Biochemist: The target is a bacterial DUF4325 domain-containing protein: MSYTIDLELYRTKGAKIFTGRDRGREVRIACKIDSVAEQYDKIDIIIPSDLFSINPSFFEELFINVVKKYKEDKFYEKFNFMNKGEYPYEKPLKEAIKRILRENTALD

The starting minibinder is: NPALEFTPEAVNQVSDAVEDGKLKRLAEKPYFTDAFFRRLIRFYRENGDPDFAAKVALARRAVFRRRAQ

Predicted complex (target, then binder):
């Protein structure tokens, strides 16, 4: 019914950031998010406490396939974010989703 | 405005610029100083991803050529 992906399991011990496209890709593969999303109606993403930042490029690579497949509305219906801390992850996540869907901006 | 606060937003902005090869453009703004980049490299080395710290260090050297002295 639901599946939990705890990002604490995928950060370097003691790290306070999630950054980089390479790291996002590694986590995507390690947590099997693409296949898990096909098997479960709900996926709970746990955002660890003690984060200083999460880079939009990290989220972009982590979620690239599921966002392309389900689009924004279905993605948010399917993925539930559980923030254990106070880092405002929503802003970098929204930016990542915009990048994946190639939302047109008049300014590049 | 030469002062830069070491905030999550500033760190993310610089990190994205490094990933996208746009650090030179960002470094033209007065508040993204060489001191900020050195602090960011140290921050990644100590608290994040030392491989990414090396990427930032390389990108910084490419943008600034040599220190402004």
């Amino acid at each position: 019914m639901s599946y939990t992906i705890d990002l604490e399991l995928y950060r370097t011990k003691g790290a306070k950031i999630f950054t980089g496209r390479d790291r996002g890709r590694e986590v995507r593969i390690a947590c099997k998010i693409d296949s898990v999303a096909e098997q479960y109606d709900k996926i709970d993403i746990i955002i660890p406490s003690d984060l200083f930042s999460i880079n939009p490029s990290f989220f972009e690579e982590l979620f690239i396939n599921v966002v392309k497949k389900y689009k924004e509305d279905k993605f948010y219906e399917k993925f539930n974010f559980m923030n254990k801390g106070e880092y405002p992850y929503e802003k970098p996540l929204k930016e990542a989703i915009k990048r994946i869907l190639r939302e047109n901006t008049a300014l590049d | 405005n030469p002062a830069l606060e070491f905030t999550p937003e500033a760190v993310n902005q610089v990190s994205d610029a490094v990933e996208d090869g746009k650090l030179k453009r960002l470094a033209e703004k007065p508040y993204f100083t060489d001191a900020f980049f050195r602090r960011l490299i140290r921050f990644y080395r100590e608290n994040g991803d030392p491989d990414f710290a090396a990427k930032v260090a390389l990108a910084r050297r490419a943008v600034f050529r040599r220190r402004a002295q």

How does it sit?

Structural biologist: Binder Phe6, Pro8, Val11 and Phe43 gather around target Phe52, while its Phe43, Tyr44 and Phe52 cover target Ile17 and Thr19. Along binder helix 1, Asn12, Asp16, Glu19 and Asp20 make polar contacts, including salt bridges to target Arg21 and Arg99. All structures and outcomes here are computed, with no measurement behind them.

Biochemist: What is your verdict on binder mutations Asn47Gln with Val56Ile: help, hindrance or neither?

Structural biologist: A predicted help, so this becomes the baseline. In helix 3, Asn47 only grazes the target, whereas the longer glutamine hydrogen-bonds to target Lys16's backbone and rests against Ile17. Reach probably matters, though binder Ile56, outside the interface, may contribute.

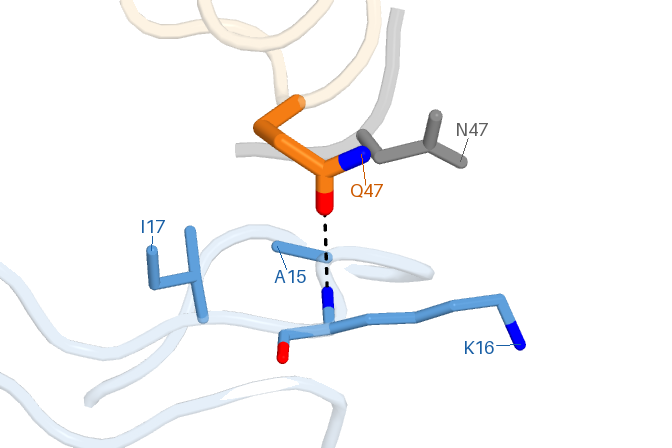
Asn47Gln near target Ala15, Lys16 and Ile17, with the old side chain gray, the new orange and target residues blue. The close-ups each come from a single predicted structure, whose polar contacts are dashed; only those that persist from model to model count as bonds in the text.

Biochemist: Are Gln47Glu and Phe52Ala likely to make the binder stickier?

Structural biologist: No, likely less sticky. Glutamate keeps the backbone hydrogen bond, but alanine in helix 4 loses the ring's contact with target Thr19. Either lost packing or added charge could be responsible.

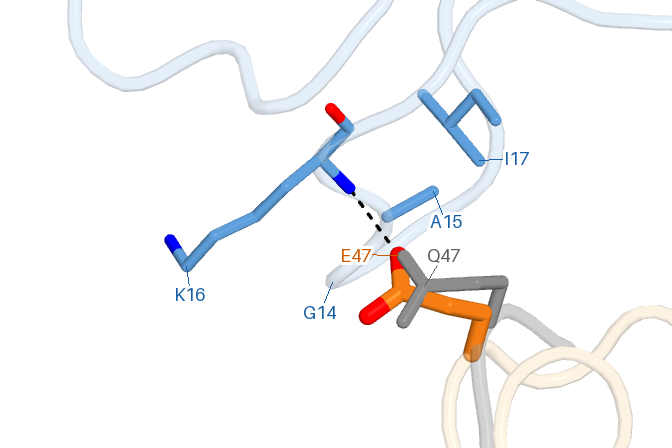
Gln47Glu beside target Ala15, Lys16 and Ile17.

Biochemist: How would you categorise Ala17Ile with Asp20Leu, in helix 1?

Structural biologist: Affinity-reducing, by prediction. Binder position 17 makes no lasting contact either way. Leucine cannot keep Asp20's salt bridge to target Arg21, and binder Asp16 loses its bond to target Asn55.

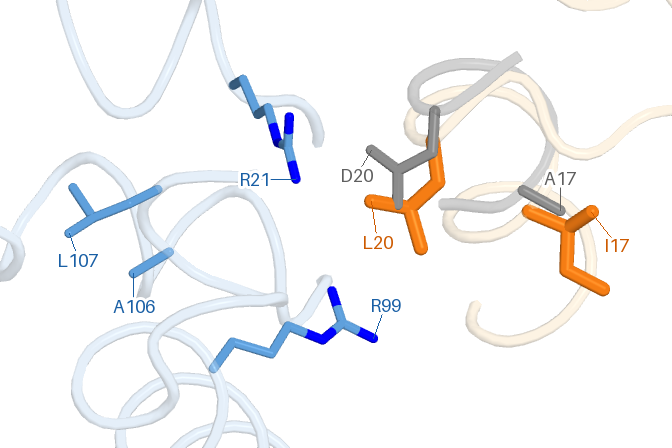
Asp20Leu and Ala17Ile with target Arg21 and Arg99.

Biochemist: Rank Ala17Leu against the baseline: which binds more strongly?

Structural biologist: Neither; the predictions look equivalent, so the baseline stays. Leucine also stays off the target. This tolerance of bulk points toward Asp20Leu as the previous step's problem.

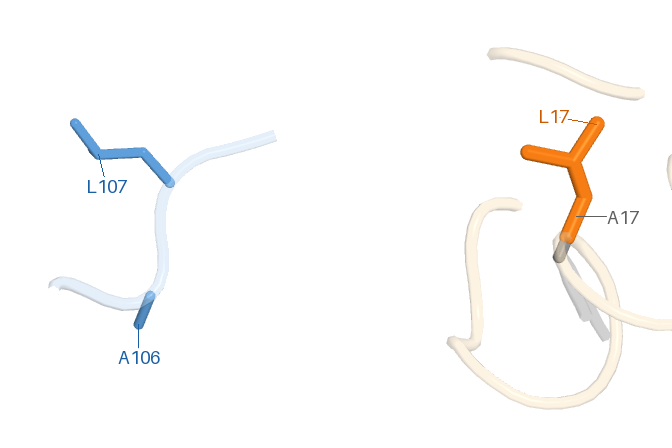
Ala17Leu with target Ala106 and Leu107.

Biochemist: Where does Lys22Arg land relative to the baseline?

Structural biologist: Below it in the predictions. Neither side chain at this binder loop position engages the target consistently, so contacts offer no explanation.

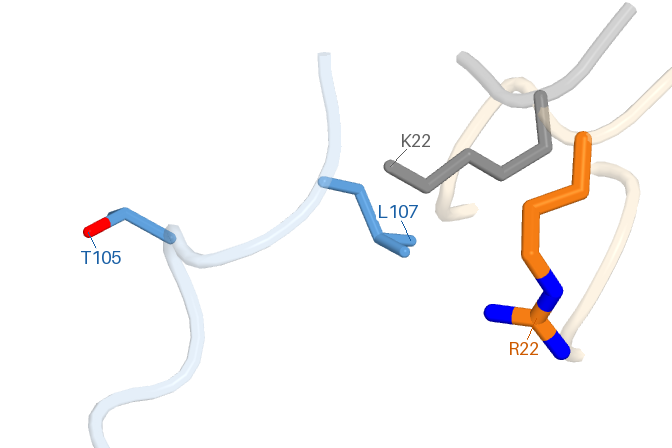
Lys22Arg with target Thr105 and Leu107.

Biochemist: Do the loop mutations Leu4Ala and Asp49Met help or hinder?

Structural biologist: They are predicted to help greatly, and both join the baseline. Asp49 only brushes target Thr19; methionine lies across Thr12, Ile17 and Thr19. A flexible, nonpolar chain plausibly suits those methyl-bearing residues better than a charge. Binder position 4 stays off the target, but its effect isn't separated.

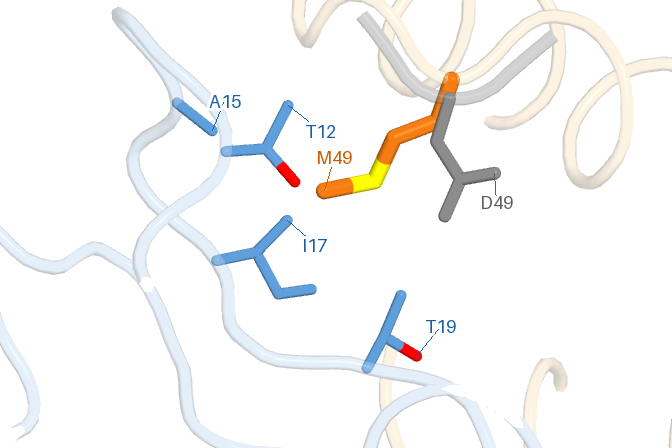
Asp49Met with target Thr12, Ile17 and Thr19.

Biochemist: Is Asp16Asn likely to make it stickier?

Structural biologist: No, likely unchanged, and Asp16 stays. Asparagine keeps the hydrogen bond to target Asn55 but gives up Ser57 and the Arg99 salt bridge. Binder Glu19 picks up Ser57 and Asn12 bonds to Asn55, perhaps compensating.

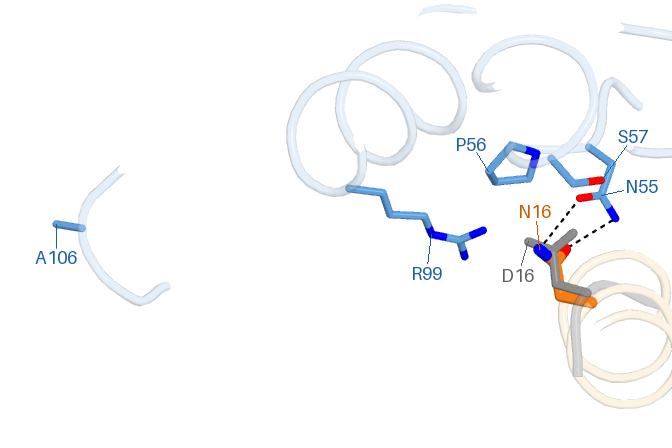
Asp16Asn with target Asn55, Ser57 and Arg99.

Biochemist: Which category fits Glu19Phe with Asp20Thr?

Structural biologist: Strongly affinity-reducing, as modelled. The baseline's Glu19 bonds to target Arg21's backbone, and its Asp20 pairs with that arginine's charge. With both acids gone, the binder cannot be placed reliably, suggesting they help anchor it.

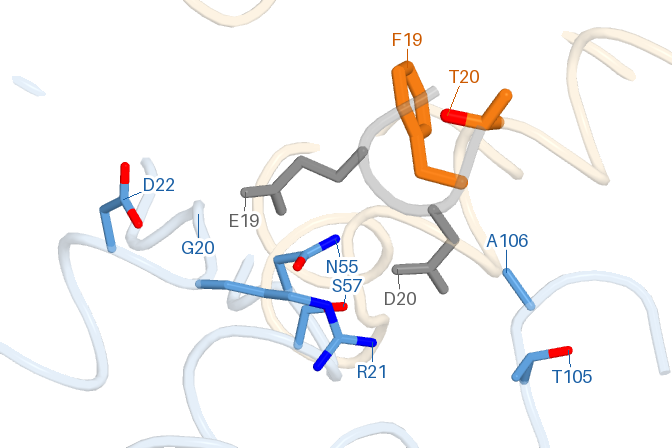
Glu19Phe and Asp20Thr, laid onto the earlier design's pose, near target Gly20, Arg21 and Asp22.

Biochemist: Which binds more strongly, Asn12Ser or the baseline?

Structural biologist: The variant appears stronger in the model and becomes the baseline. Asn12 hydrogen-bonds with target Ser53, Ile54 and Asn55; serine merely nestles against Asn55. Binder Asp16 loses its Asn55 bond, but Tyr44 gains one, and Glu19 bonds to target Ser57. The smaller residue may let its neighbours settle better.

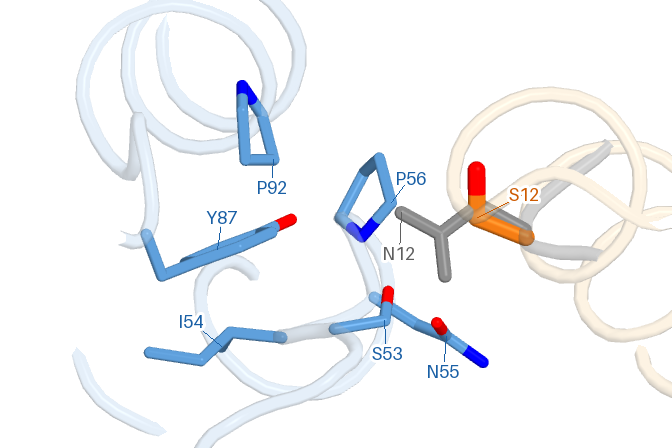
Asn12Ser with target Ser53, Ile54, Asn55 and Pro56.

Biochemist: Where does Asp16Gln with Glu19Ser land?

Structural biologist: Far below the baseline, computationally. The original acids both bond to target Ser57 and engage Arg99 and Arg21 respectively. The variant has no trustworthy placement, so its contacts cannot be read.

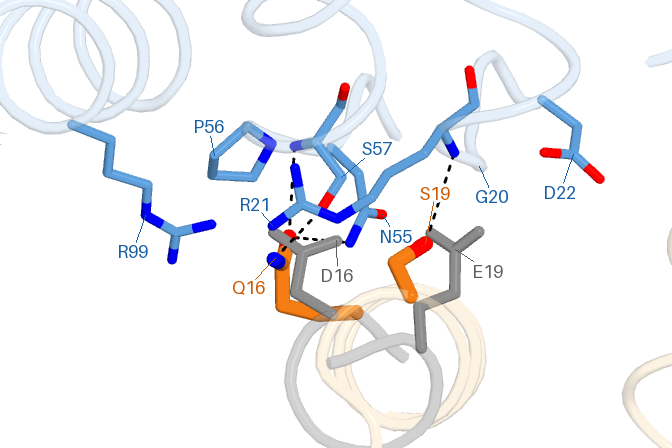
Asp16Gln and Glu19Ser with target Arg21, Ser57 and Arg99.

Biochemist: What is your verdict on the binder's Phe52Leu?

Structural biologist: A predicted hindrance. Leucine scarcely reaches target Thr19, and binder Tyr44 loses its hydrogen bonds to Thr19 and Asn55. The broad ring may brace this patch, which also fits the alanine result.

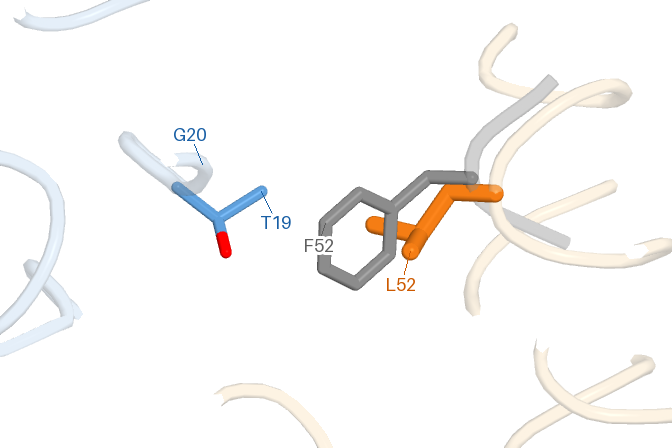
Phe52Leu beside target Thr19 and Gly20.

Biochemist: Are Ser12Asp and Phe43Lys likely to make it stickier?

Structural biologist: No, likely far less sticky. Aspartate shifts from target Asn55 to Pro56. Lysine in helix 3 still meets target Ile17 and Phe52, but brings charge to a greasy surface. That seems costly, though the mutations aren't separated.

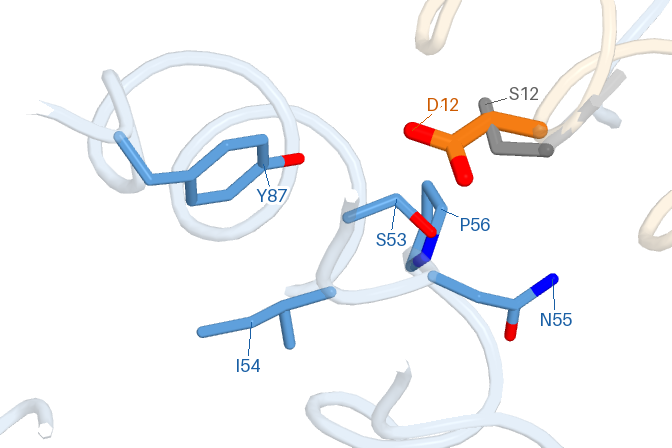
Ser12Asp with target Asn55 and Pro56.

Biochemist: Can you categorise Val11Ile with Met49Tyr?

Structural biologist: Affinity-reducing, by prediction. Isoleucine keeps valine's contact with target Phe52, and tyrosine adds hydrogen bonds to target Thr12 and Ile17's backbone. Yet binder Phe6 and Phe52 lose their target contacts, so extra bulk may displace neighbours.

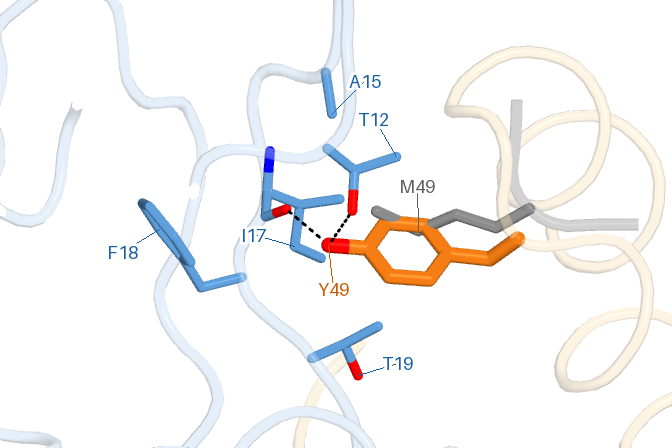
Met49Tyr with target Thr12, Ile17 and Thr19.

Biochemist: How does Asp16Glu with Phe52Tyr rank against the baseline?

Structural biologist: The baseline is expected to bind more strongly. Glutamate retains target Ser57 and Arg99. The new tyrosine bonds to target Thr19, while binder Tyr44 loses its bonds to Thr19 and Asn55. The hydroxyls may compete.

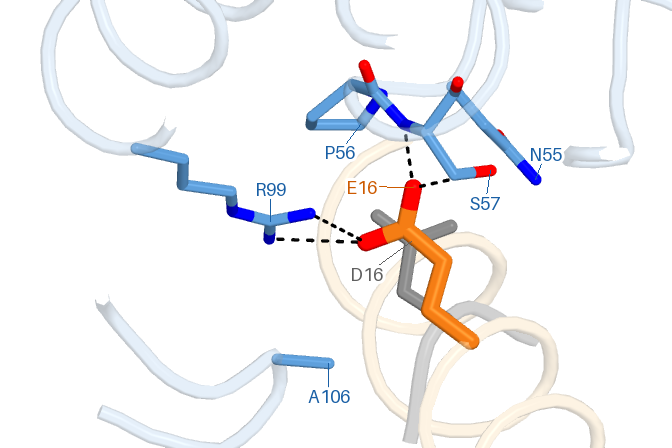
Asp16Glu with target Pro56, Ser57 and Arg99.

Biochemist: Where does Glu19Thr land?

Structural biologist: Below the baseline, as modelled. Threonine still touches target Arg21 but loses the hydrogen bonds to its backbone and Ser57, probably for lack of reach and charge.

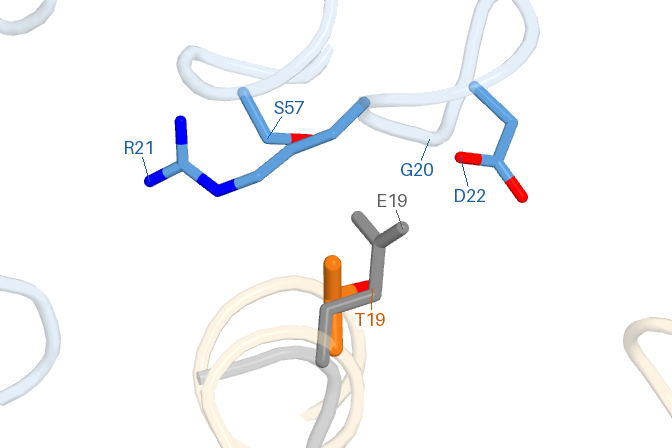
Glu19Thr with target Gly20, Arg21 and Ser57.

Biochemist: Is Glu19Asn a help, a hindrance or neither?

Structural biologist: A large predicted hindrance. Also short and neutral, asparagine only skims target Gly20, Arg21 and Ser57, and binder Phe52 slips off target Thr19. Polarity alone seems insufficient here.

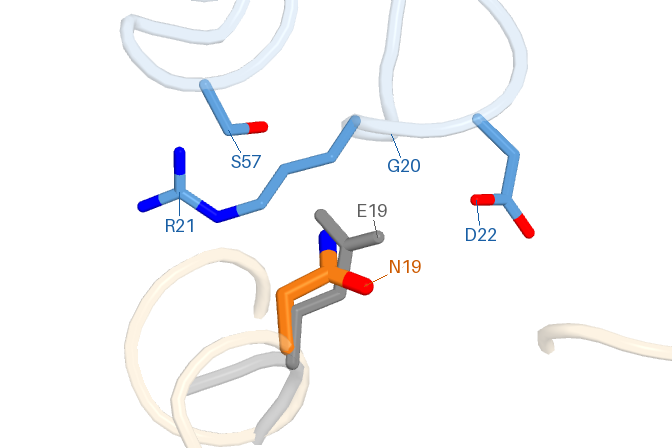
Glu19Asn with target Gly20, Arg21 and Ser57.

Biochemist: Are Pro8Leu and Ser12Pro likely to make it stickier?

Structural biologist: No, likely less sticky. They keep their respective contacts with target Phe52 and Asn55, so the interface doesn't explain it. Proline further into helix 1 may strain the backbone.

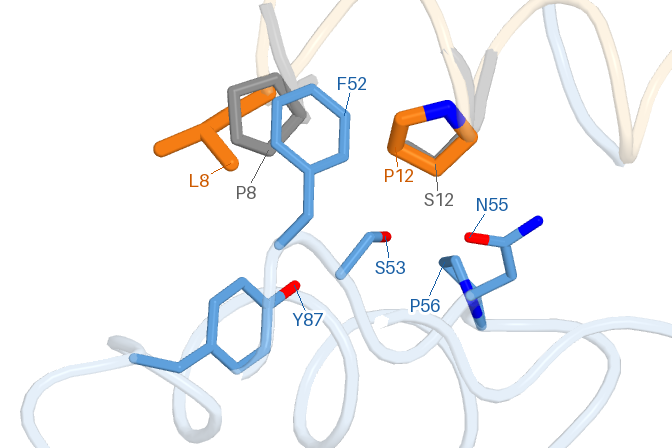
Ser12Pro and Pro8Leu with target Phe52 and Asn55.

Biochemist: How would you categorise Asp16Arg with Ala68Asn?

Structural biologist: Sharply affinity-reducing, by prediction. Arginine finds salt bridges with target Glu60 and Glu95, but abandons Ser57 and puts positive charge near Arg99, while binder Tyr44 loses its hydrogen bonds. Binder position 68 lies outside the interface, so the charge reversal is the likelier cause.

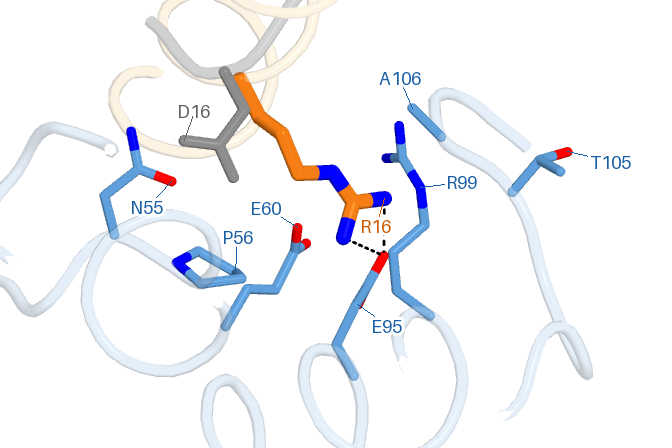
Asp16Arg with target Glu60, Glu95 and Arg99.

Biochemist: Which design comes out best overall?

Structural biologist: The one carrying Leu4Ala, Asn12Ser, Asn47Gln, Asp49Met and Val56Ile, predicted to bind far better than the start, with a confidently modelled interface.

Its sequence is: NPAAEFTPEAVSQVSDAVEDGKLKRLAEKPYFTDAFFRRLIRFYREQGMPDFAAKIALARRAVFRRRAQ

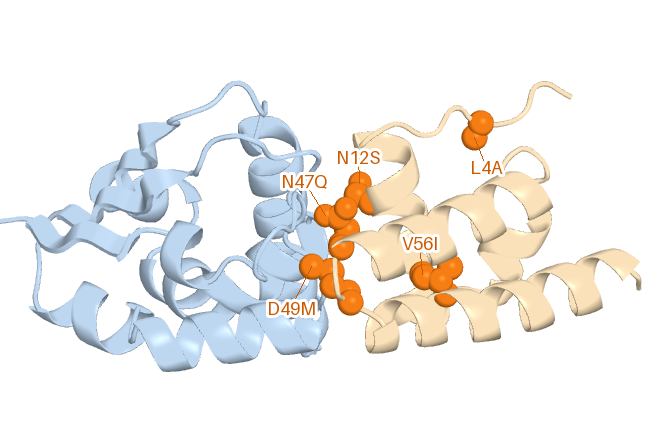
The final complex, with the target pale blue, the binder pale orange and side chains differing from the start as orange spheres.

Biochemist: So what does this target want from a binder?

Structural biologist: The predictions favor nonpolar cover over target Phe52, Ile17 and Thr19, supplied by binder Phe6, Pro8, Val11, Phe43, Tyr44, Met49 and Phe52. They favor glutamine at 47 to reach target Lys16's backbone, and a small serine at 12, with Tyr44 bonding to target Thr19 and Asn55.

Facing target Arg21, Ser57 and Arg99, they favor acids: the long glutamate at binder position 19 and aspartates at 16 and 20, although asparagine is tolerated at 16 in an earlier baseline.

They disfavor short neutral residues at binder position 19 and a smaller side chain at 52. Less certainly, since these come from paired mutations, avoid positive charge at 16 or 43, proline at 12, and tyrosines at 49 or 52, whose new hydrogen bonds come with lost contacts nearby.